# Side-chain replacements in a nanobody against an iron-molybdenum cofactor biosynthesis protein

The target is a dinitrogenase iron-molybdenum cofactor biosynthesis protein from Coriobacteriia, possibly a single domain of it. Its binding site consists mostly of loops, with contributions from helices and a strand.

Target sequence: MKVAIPSETGEGLTSIRSGHFGHTPWFTLVTIEDGQVTGVESVKNVDHDEVGCGGVIEFAHNLGIDAMICAGMGQPPFMRFTQYGVDIYLEQETPMVGDVVNKFIAGDCTRMVLENACSHHH

Starting nanobody: QVQLVESGGGLVQPGGSLRLSCAASGFPFIIFAMNWVRQPPGKGLEWVSGIRSRGGETTYADSVEGRFTIIRDNDKKMVYLQMTSLKTEDTAVYYCARENYLSYDQGIEGLSVEGQGTQVTVSS

All structures and outcomes here come from computation, and none has been checked by experiment. Numbering is sequential along each chain and follows no antibody scheme.

Each step alters the binder in or near its three binding loops, CDR1, CDR2 and CDR3. Variants are built from and compared with the running best, initially the starting nanobody.

## Step 1: isoleucine 31 to histidine, arginine 52 to histidine

What follows from placing histidines in CDR1 and CDR2?

Prediction: The modelled interaction gets weaker. Binder Ile31 rests against target Arg17 and Pro95 and shares a backbone hydrogen bond with Gly19, while binder Arg52 hydrogen-bonds to target His23. Histidine may reproduce neither isoleucine's shape nor arginine's reach, but the variant has no reliable pose to inspect.

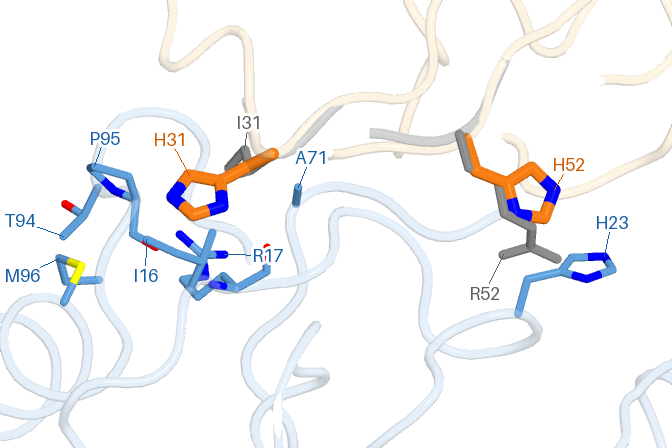
Isoleucine 31 to histidine and arginine 52 to histidine are overlaid on the earlier pose, with old side chains gray, new ones orange and target residues, including Arg17, His23 and Pro95, blue. Only one of the repeated predictions is pictured each time, with dashes for its possible hydrogen bonds; only those that persist from model to model count as bonds in the text.

## Step 2: arginine 52 to lysine

How does another positive side chain fare in CDR2?

Prediction: Predicted affinity falls. Arginine bonds to both the backbone and side chain of target His23, whereas the lysine variant cannot be placed with confidence. Charge alone seems insufficient, perhaps because arginine's flat, forked tip donates hydrogen bonds from several nitrogens.

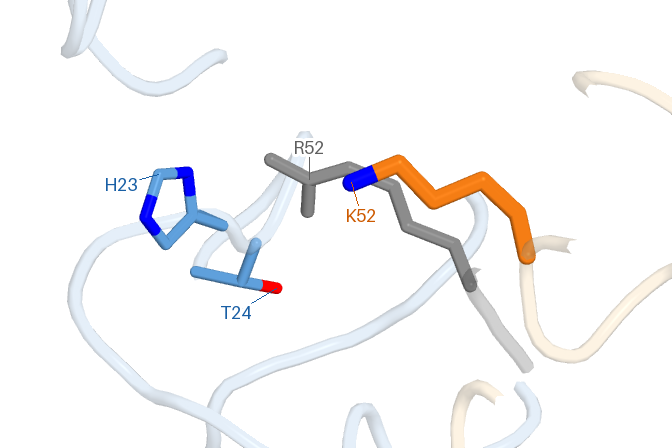
Arginine 52 to lysine is shown beside target His23 and Thr24.

## Step 3: arginine 52 to threonine

What about a short polar residue here?

Prediction: The calculation disfavors it, and no dependable pose emerges. Threonine can form hydrogen bonds but probably cannot span arginine's distance to target His23.

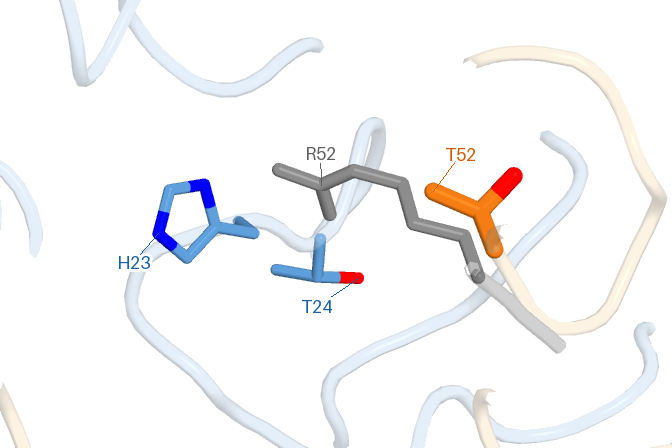
Arginine 52 to threonine appears near target His23 and Thr24.

## Step 4: isoleucine 30 to tryptophan

What does extra bulk do in CDR1?

Prediction: By the model, binding becomes less likely. Isoleucine makes a nonpolar contact with target Ile16. Tryptophan's double ring may be too large there, though its placement is uncertain.

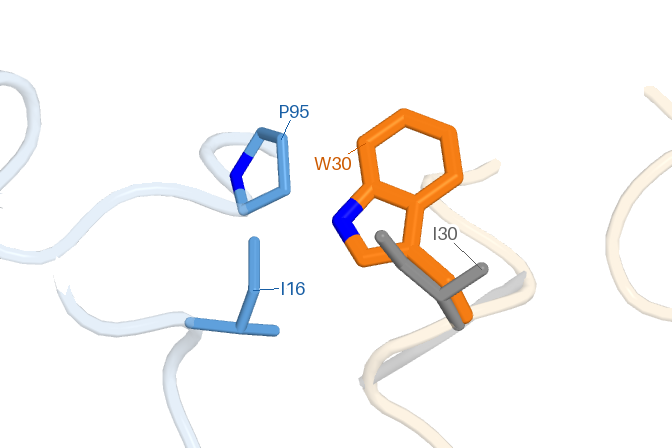
Isoleucine 30 to tryptophan is overlaid on the earlier pose near target Ile16 and Pro95.

## Step 5: proline 28 to glutamate, isoleucine 31 to glutamine

How does a more polar CDR1 compare?

Prediction: The modelled interaction weakens, leaving no trustworthy pose. Both original residues lie against target Pro95, and binder Pro28 also meets target Glu93. Charge repulsion from Glu93 or lost nonpolar contact could be responsible.

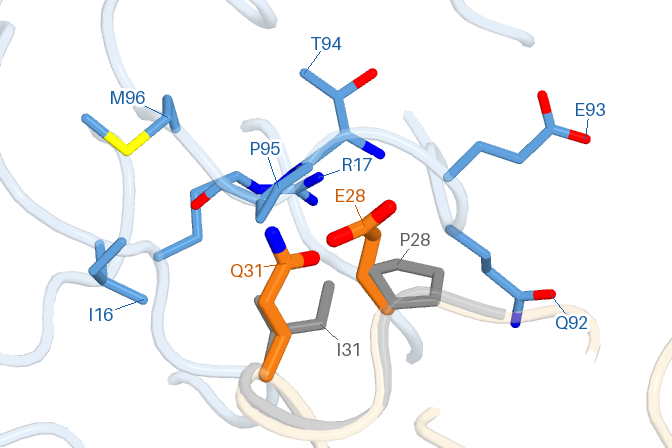
Proline 28 to glutamate and isoleucine 31 to glutamine are laid onto the earlier pose by target Arg17, Glu93 and Pro95.

## Step 6: isoleucine 31 to leucine, asparagine 100 to histidine

What comes of an isomer in CDR1 and a ring in CDR3?

Prediction: Predicted affinity drops, and the binding geometry is unresolved. Leucine's different branching may fit target Arg17 and Pro95 less well. Binder Asn100 only grazes the target around Ala71 and Gly72, where histidine might crowd. The two effects cannot be separated.

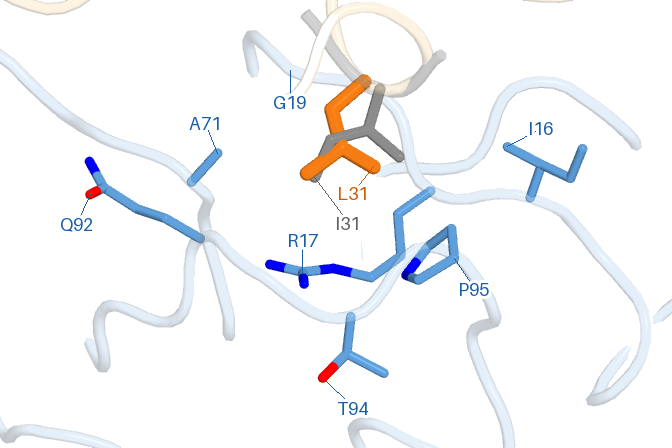
Isoleucine 31 to leucine is drawn among target Arg17, Gly19 and Pro95.

## Step 7: isoleucine 31 to tryptophan

How does this CDR1 position respond to a large aromatic?

Prediction: The variant is disfavored by the calculation and lacks a convincing pose. Every replacement tried here accompanies a decline, suggesting that isoleucine's fit against target Arg17 and Pro95 helps align the backbone bond to Gly19. Only this step isolates the position.

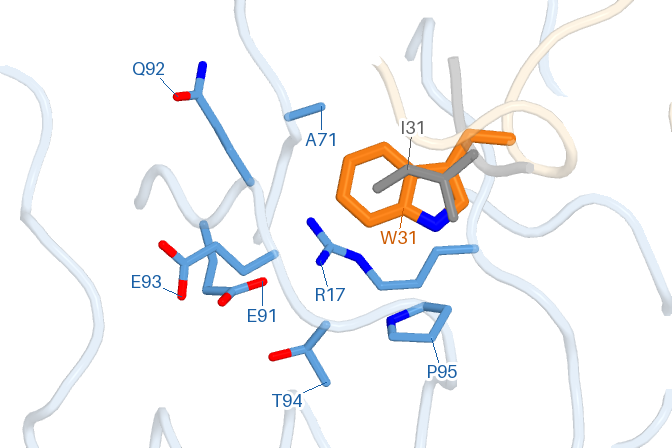
Isoleucine 31 to tryptophan appears with target Arg17, Gln92 and Pro95.

## Step 8: tyrosine 101 to glycine, serine 112 to alanine

What happens when two CDR3 residues shrink?

Prediction: The model rates binding as less likely, with no clear placement. Binder Tyr101 lies against target Met73 and Gly74, while binder Ser112 has no lasting target contact. Glycine may make the loop too flexible, although an effect from position 112 remains possible.

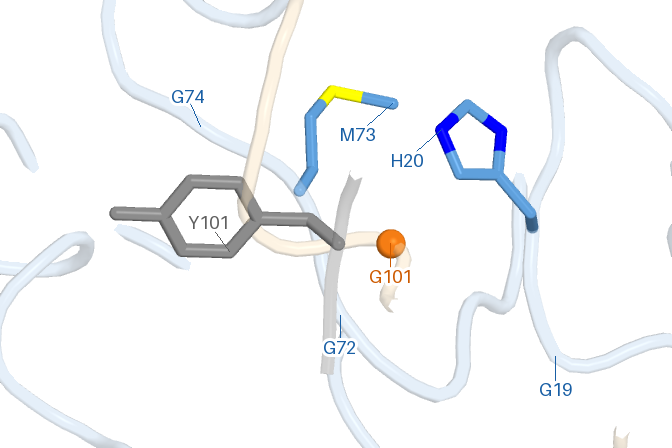
Tyrosine 101 to glycine is shown near target Gly72, Met73 and Gly74.

## Step 9: arginine 54 to phenylalanine

What does exchanging charge for a ring do in CDR2?

Prediction: Predicted affinity declines. Arginine leans on target Glu8, and a rigid aromatic ring may sit poorly beside that acid. The variant's own contacts are too uncertain to confirm this.

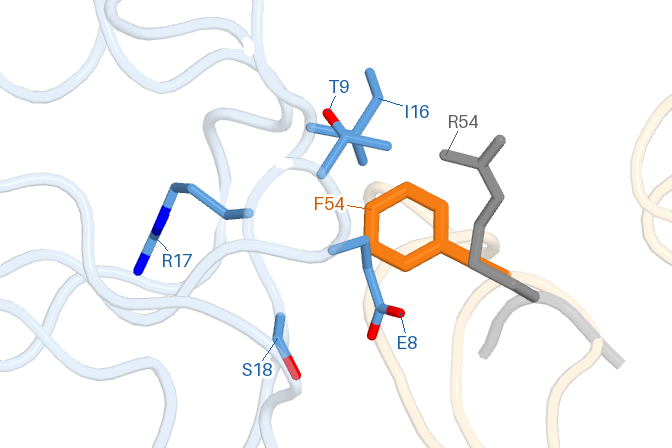
Arginine 54 to phenylalanine is overlaid on the earlier pose beside target Glu8, Thr9 and Ile16.

## Step 10: arginine 52 to lysine, arginine 54 to serine

What if both CDR2 arginines change?

Prediction: The pair weakens the modelled interaction. The arginines contact target His23 and Glu8, respectively, and no reliable pose shows what takes their place. Lysine 52 is already disfavored alone, so serine's contribution is unknown.

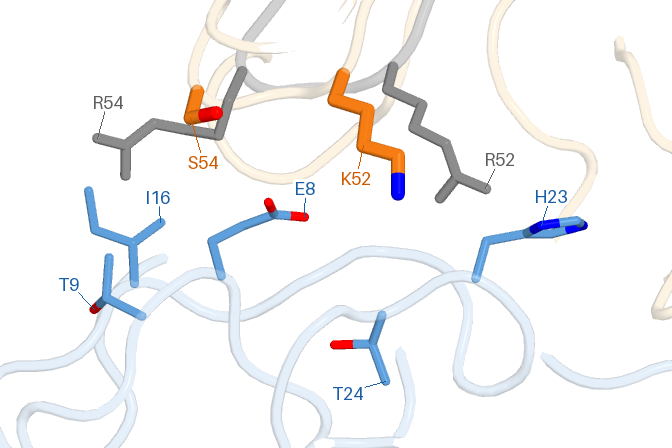
Arginine 52 to lysine and arginine 54 to serine appear with target Glu8 and His23.

## Step 11: tyrosine 101 to alanine

How does a methyl side chain fare in CDR3?

Prediction: Predicted affinity rises, and this becomes the running best. Tyrosine's contacts with target Met73 and Gly74 give way to alanine's with Gly72. Binder Leu102 now reaches target Met73, and binder Gln106 gains hydrogen bonds to target His48 and Asp49.

Removing the ring plausibly lets the loop settle differently. Alanine also restrains the backbone more than glycine does, which could explain the contrast with step 8.

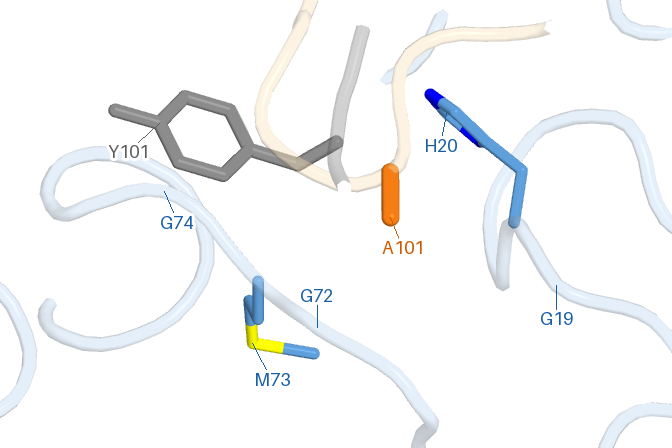
Tyrosine 101 to alanine is shown near target Gly72, Met73 and Gly74.

## Step 12: isoleucine 30 to leucine, serine 53 to histidine

What results from altered branching in CDR1 and a larger residue in CDR2?

Prediction: The calculation disfavors the pair. Binder position 30 still touches target Ile16, and position 53 still hydrogen-bonds to target Glu8. Although binder Pro28 gains contact with target Gln92, binder Arg54 loses its contact with target Thr9 and its salt bridge to Glu11. The cost may therefore lie in disturbing a neighbor.

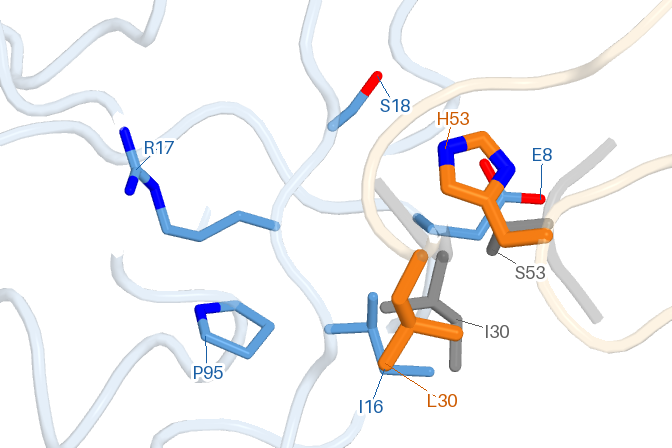
Isoleucine 30 to leucine and serine 53 to histidine are drawn with target Glu8 and Ile16.

## Step 13: phenylalanine 32 to tyrosine, arginine 54 to valine

How do a hydroxyl in CDR1 and a compact residue in CDR2 combine?

Prediction: The modelled interaction gets stronger, and both replacements carry forward. In the running best, binder Phe32 rests on target Gly19, as tyrosine now does. Valine keeps arginine's contacts with target Thr9 and Ile16 but gives up the Glu11 salt bridge. Binder Ser103 gains a hydrogen bond to target His20.

Compact packing may suffice at position 54, where bulky phenylalanine is disfavored, but neither replacement can be credited alone.

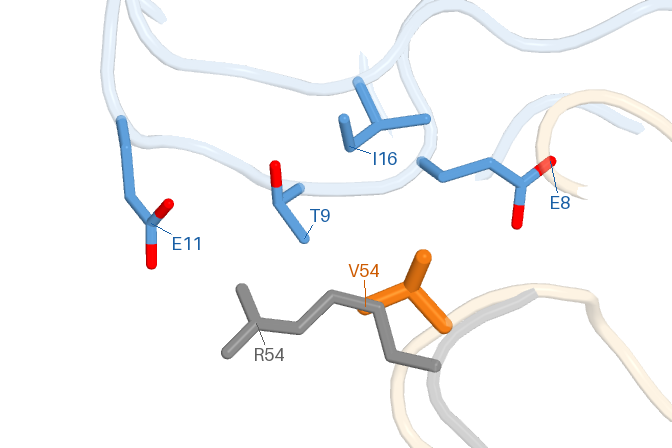
Arginine 54 to valine appears among target Glu8, Thr9, Glu11 and Ile16.

## Step 14: arginine 52 to histidine, glutamine 106 to valine

What do shorter side chains do in CDR2 and CDR3?

Prediction: Predicted affinity falls sharply, and no credible pose remains. In the running best, binder Arg52 forms a salt bridge with target Glu8 and bonds to the His23 backbone. Binder Gln106 touches target His23 and hydrogen-bonds to His48 and Asp49. Histidine is mostly neutral and valine's side chain cannot hydrogen-bond, so two polar anchors probably suffer together.

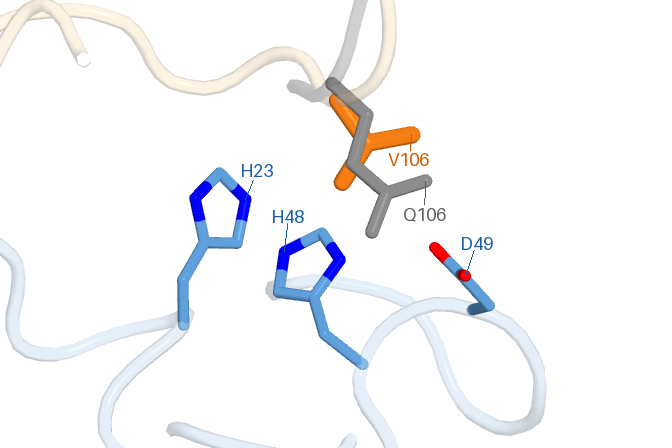
Glutamine 106 to valine is shown beside target His23, His48 and Asp49.

## Step 15: proline 28 to valine, leucine 102 to tyrosine

What comes of a branched residue in CDR1 and an aromatic in CDR3?

Prediction: The calculation favors this variant, making it the running best. Valine retains proline's contact with target Glu93 and adds Pro95. Tyrosine lies against target Gly72 and Met73, as leucine does, and adds a hydrogen bond to Gln92.

These gains apparently outweigh two losses: binder Ile30's contact with target Pro95, and a hydrogen bond from binder Ser103 to target His20. Each replacement's share is unknown.

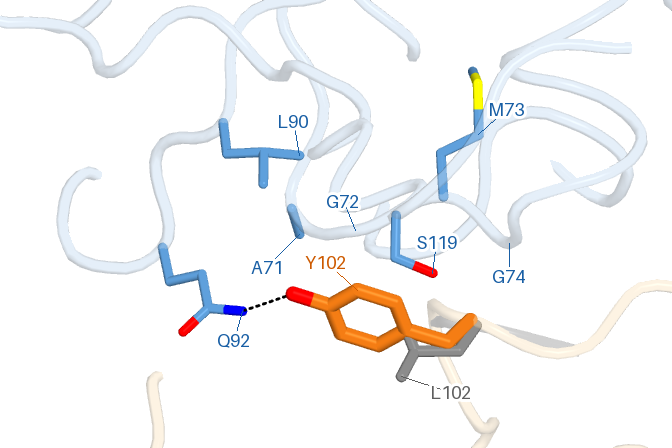
Leucine 102 to tyrosine is drawn with target Gly72, Met73 and Gln92.

## Step 16: alanine 101 to tryptophan, serine 103 to alanine

What if one CDR3 residue grows while another shrinks?

Prediction: Binding is less likely, by the model. Tryptophan keeps alanine's contact with target Gly72 and adds Met73, but binder Tyr102 loses both. Binder position 103 retains its backbone hydrogen bond to target His20. The large ring seems to displace its neighbor, consistent with step 11, though it is not tested alone.

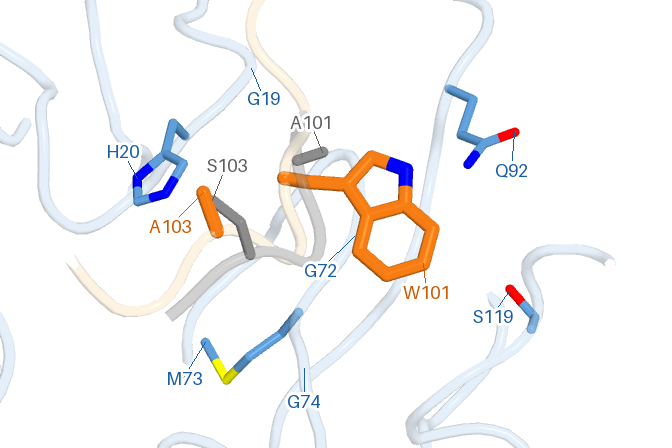
Alanine 101 to tryptophan and serine 103 to alanine appear near target His20, Gly72 and Met73.

## What this target wants from a binder

The overall best comes from step 15. It carries proline 28 to valine, phenylalanine 32 to tyrosine, arginine 54 to valine, tyrosine 101 to alanine and leucine 102 to tyrosine. Its modelled interaction is far stronger than the starting nanobody's, with moderate confidence in the predicted interface.

Final nanobody: QVQLVESGGGLVQPGGSLRLSCAASGFVFIIYAMNWVRQPPGKGLEWVSGIRSVGGETTYADSVEGRFTIIRDNDKKMVYLQMTSLKTEDTAVYYCARENAYSYDQGIEGLSVEGQGTQVTVSS

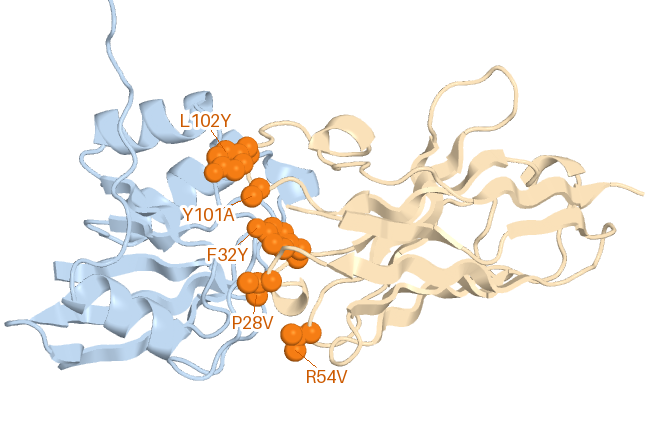
The whole final complex shows the target in pale blue and the binder in pale orange, with side chains that differ from the start as orange spheres.

In CDR1, the predictions favor branched nonpolar residues: Val28, Ile30 and Ile31 against the target patch around Ile16, Arg17 and Pro95, with aromatic Tyr32 over target Gly19. In CDR2, they favor Arg52 and Ser53 as polar partners for target Glu8, alongside compact Val54.

In CDR3, they favor small Ala101 beside Tyr102, which covers target Gly72 and Met73 and bonds to Gln92, and they support keeping polar Gln106 facing target His48. Binder Glu99 meets target His20 and His23, and binder Tyr104 meets target Cys53, Pro76 and Pro77, but alternatives to these two are untested.

The predictions argue against replacing binder Arg52 and against large aromatics at positions 30, 31, 54 and 101. Glycine at 101 and polar residues at 28 or 31 also look unfavorable, though that evidence comes only from paired replacements.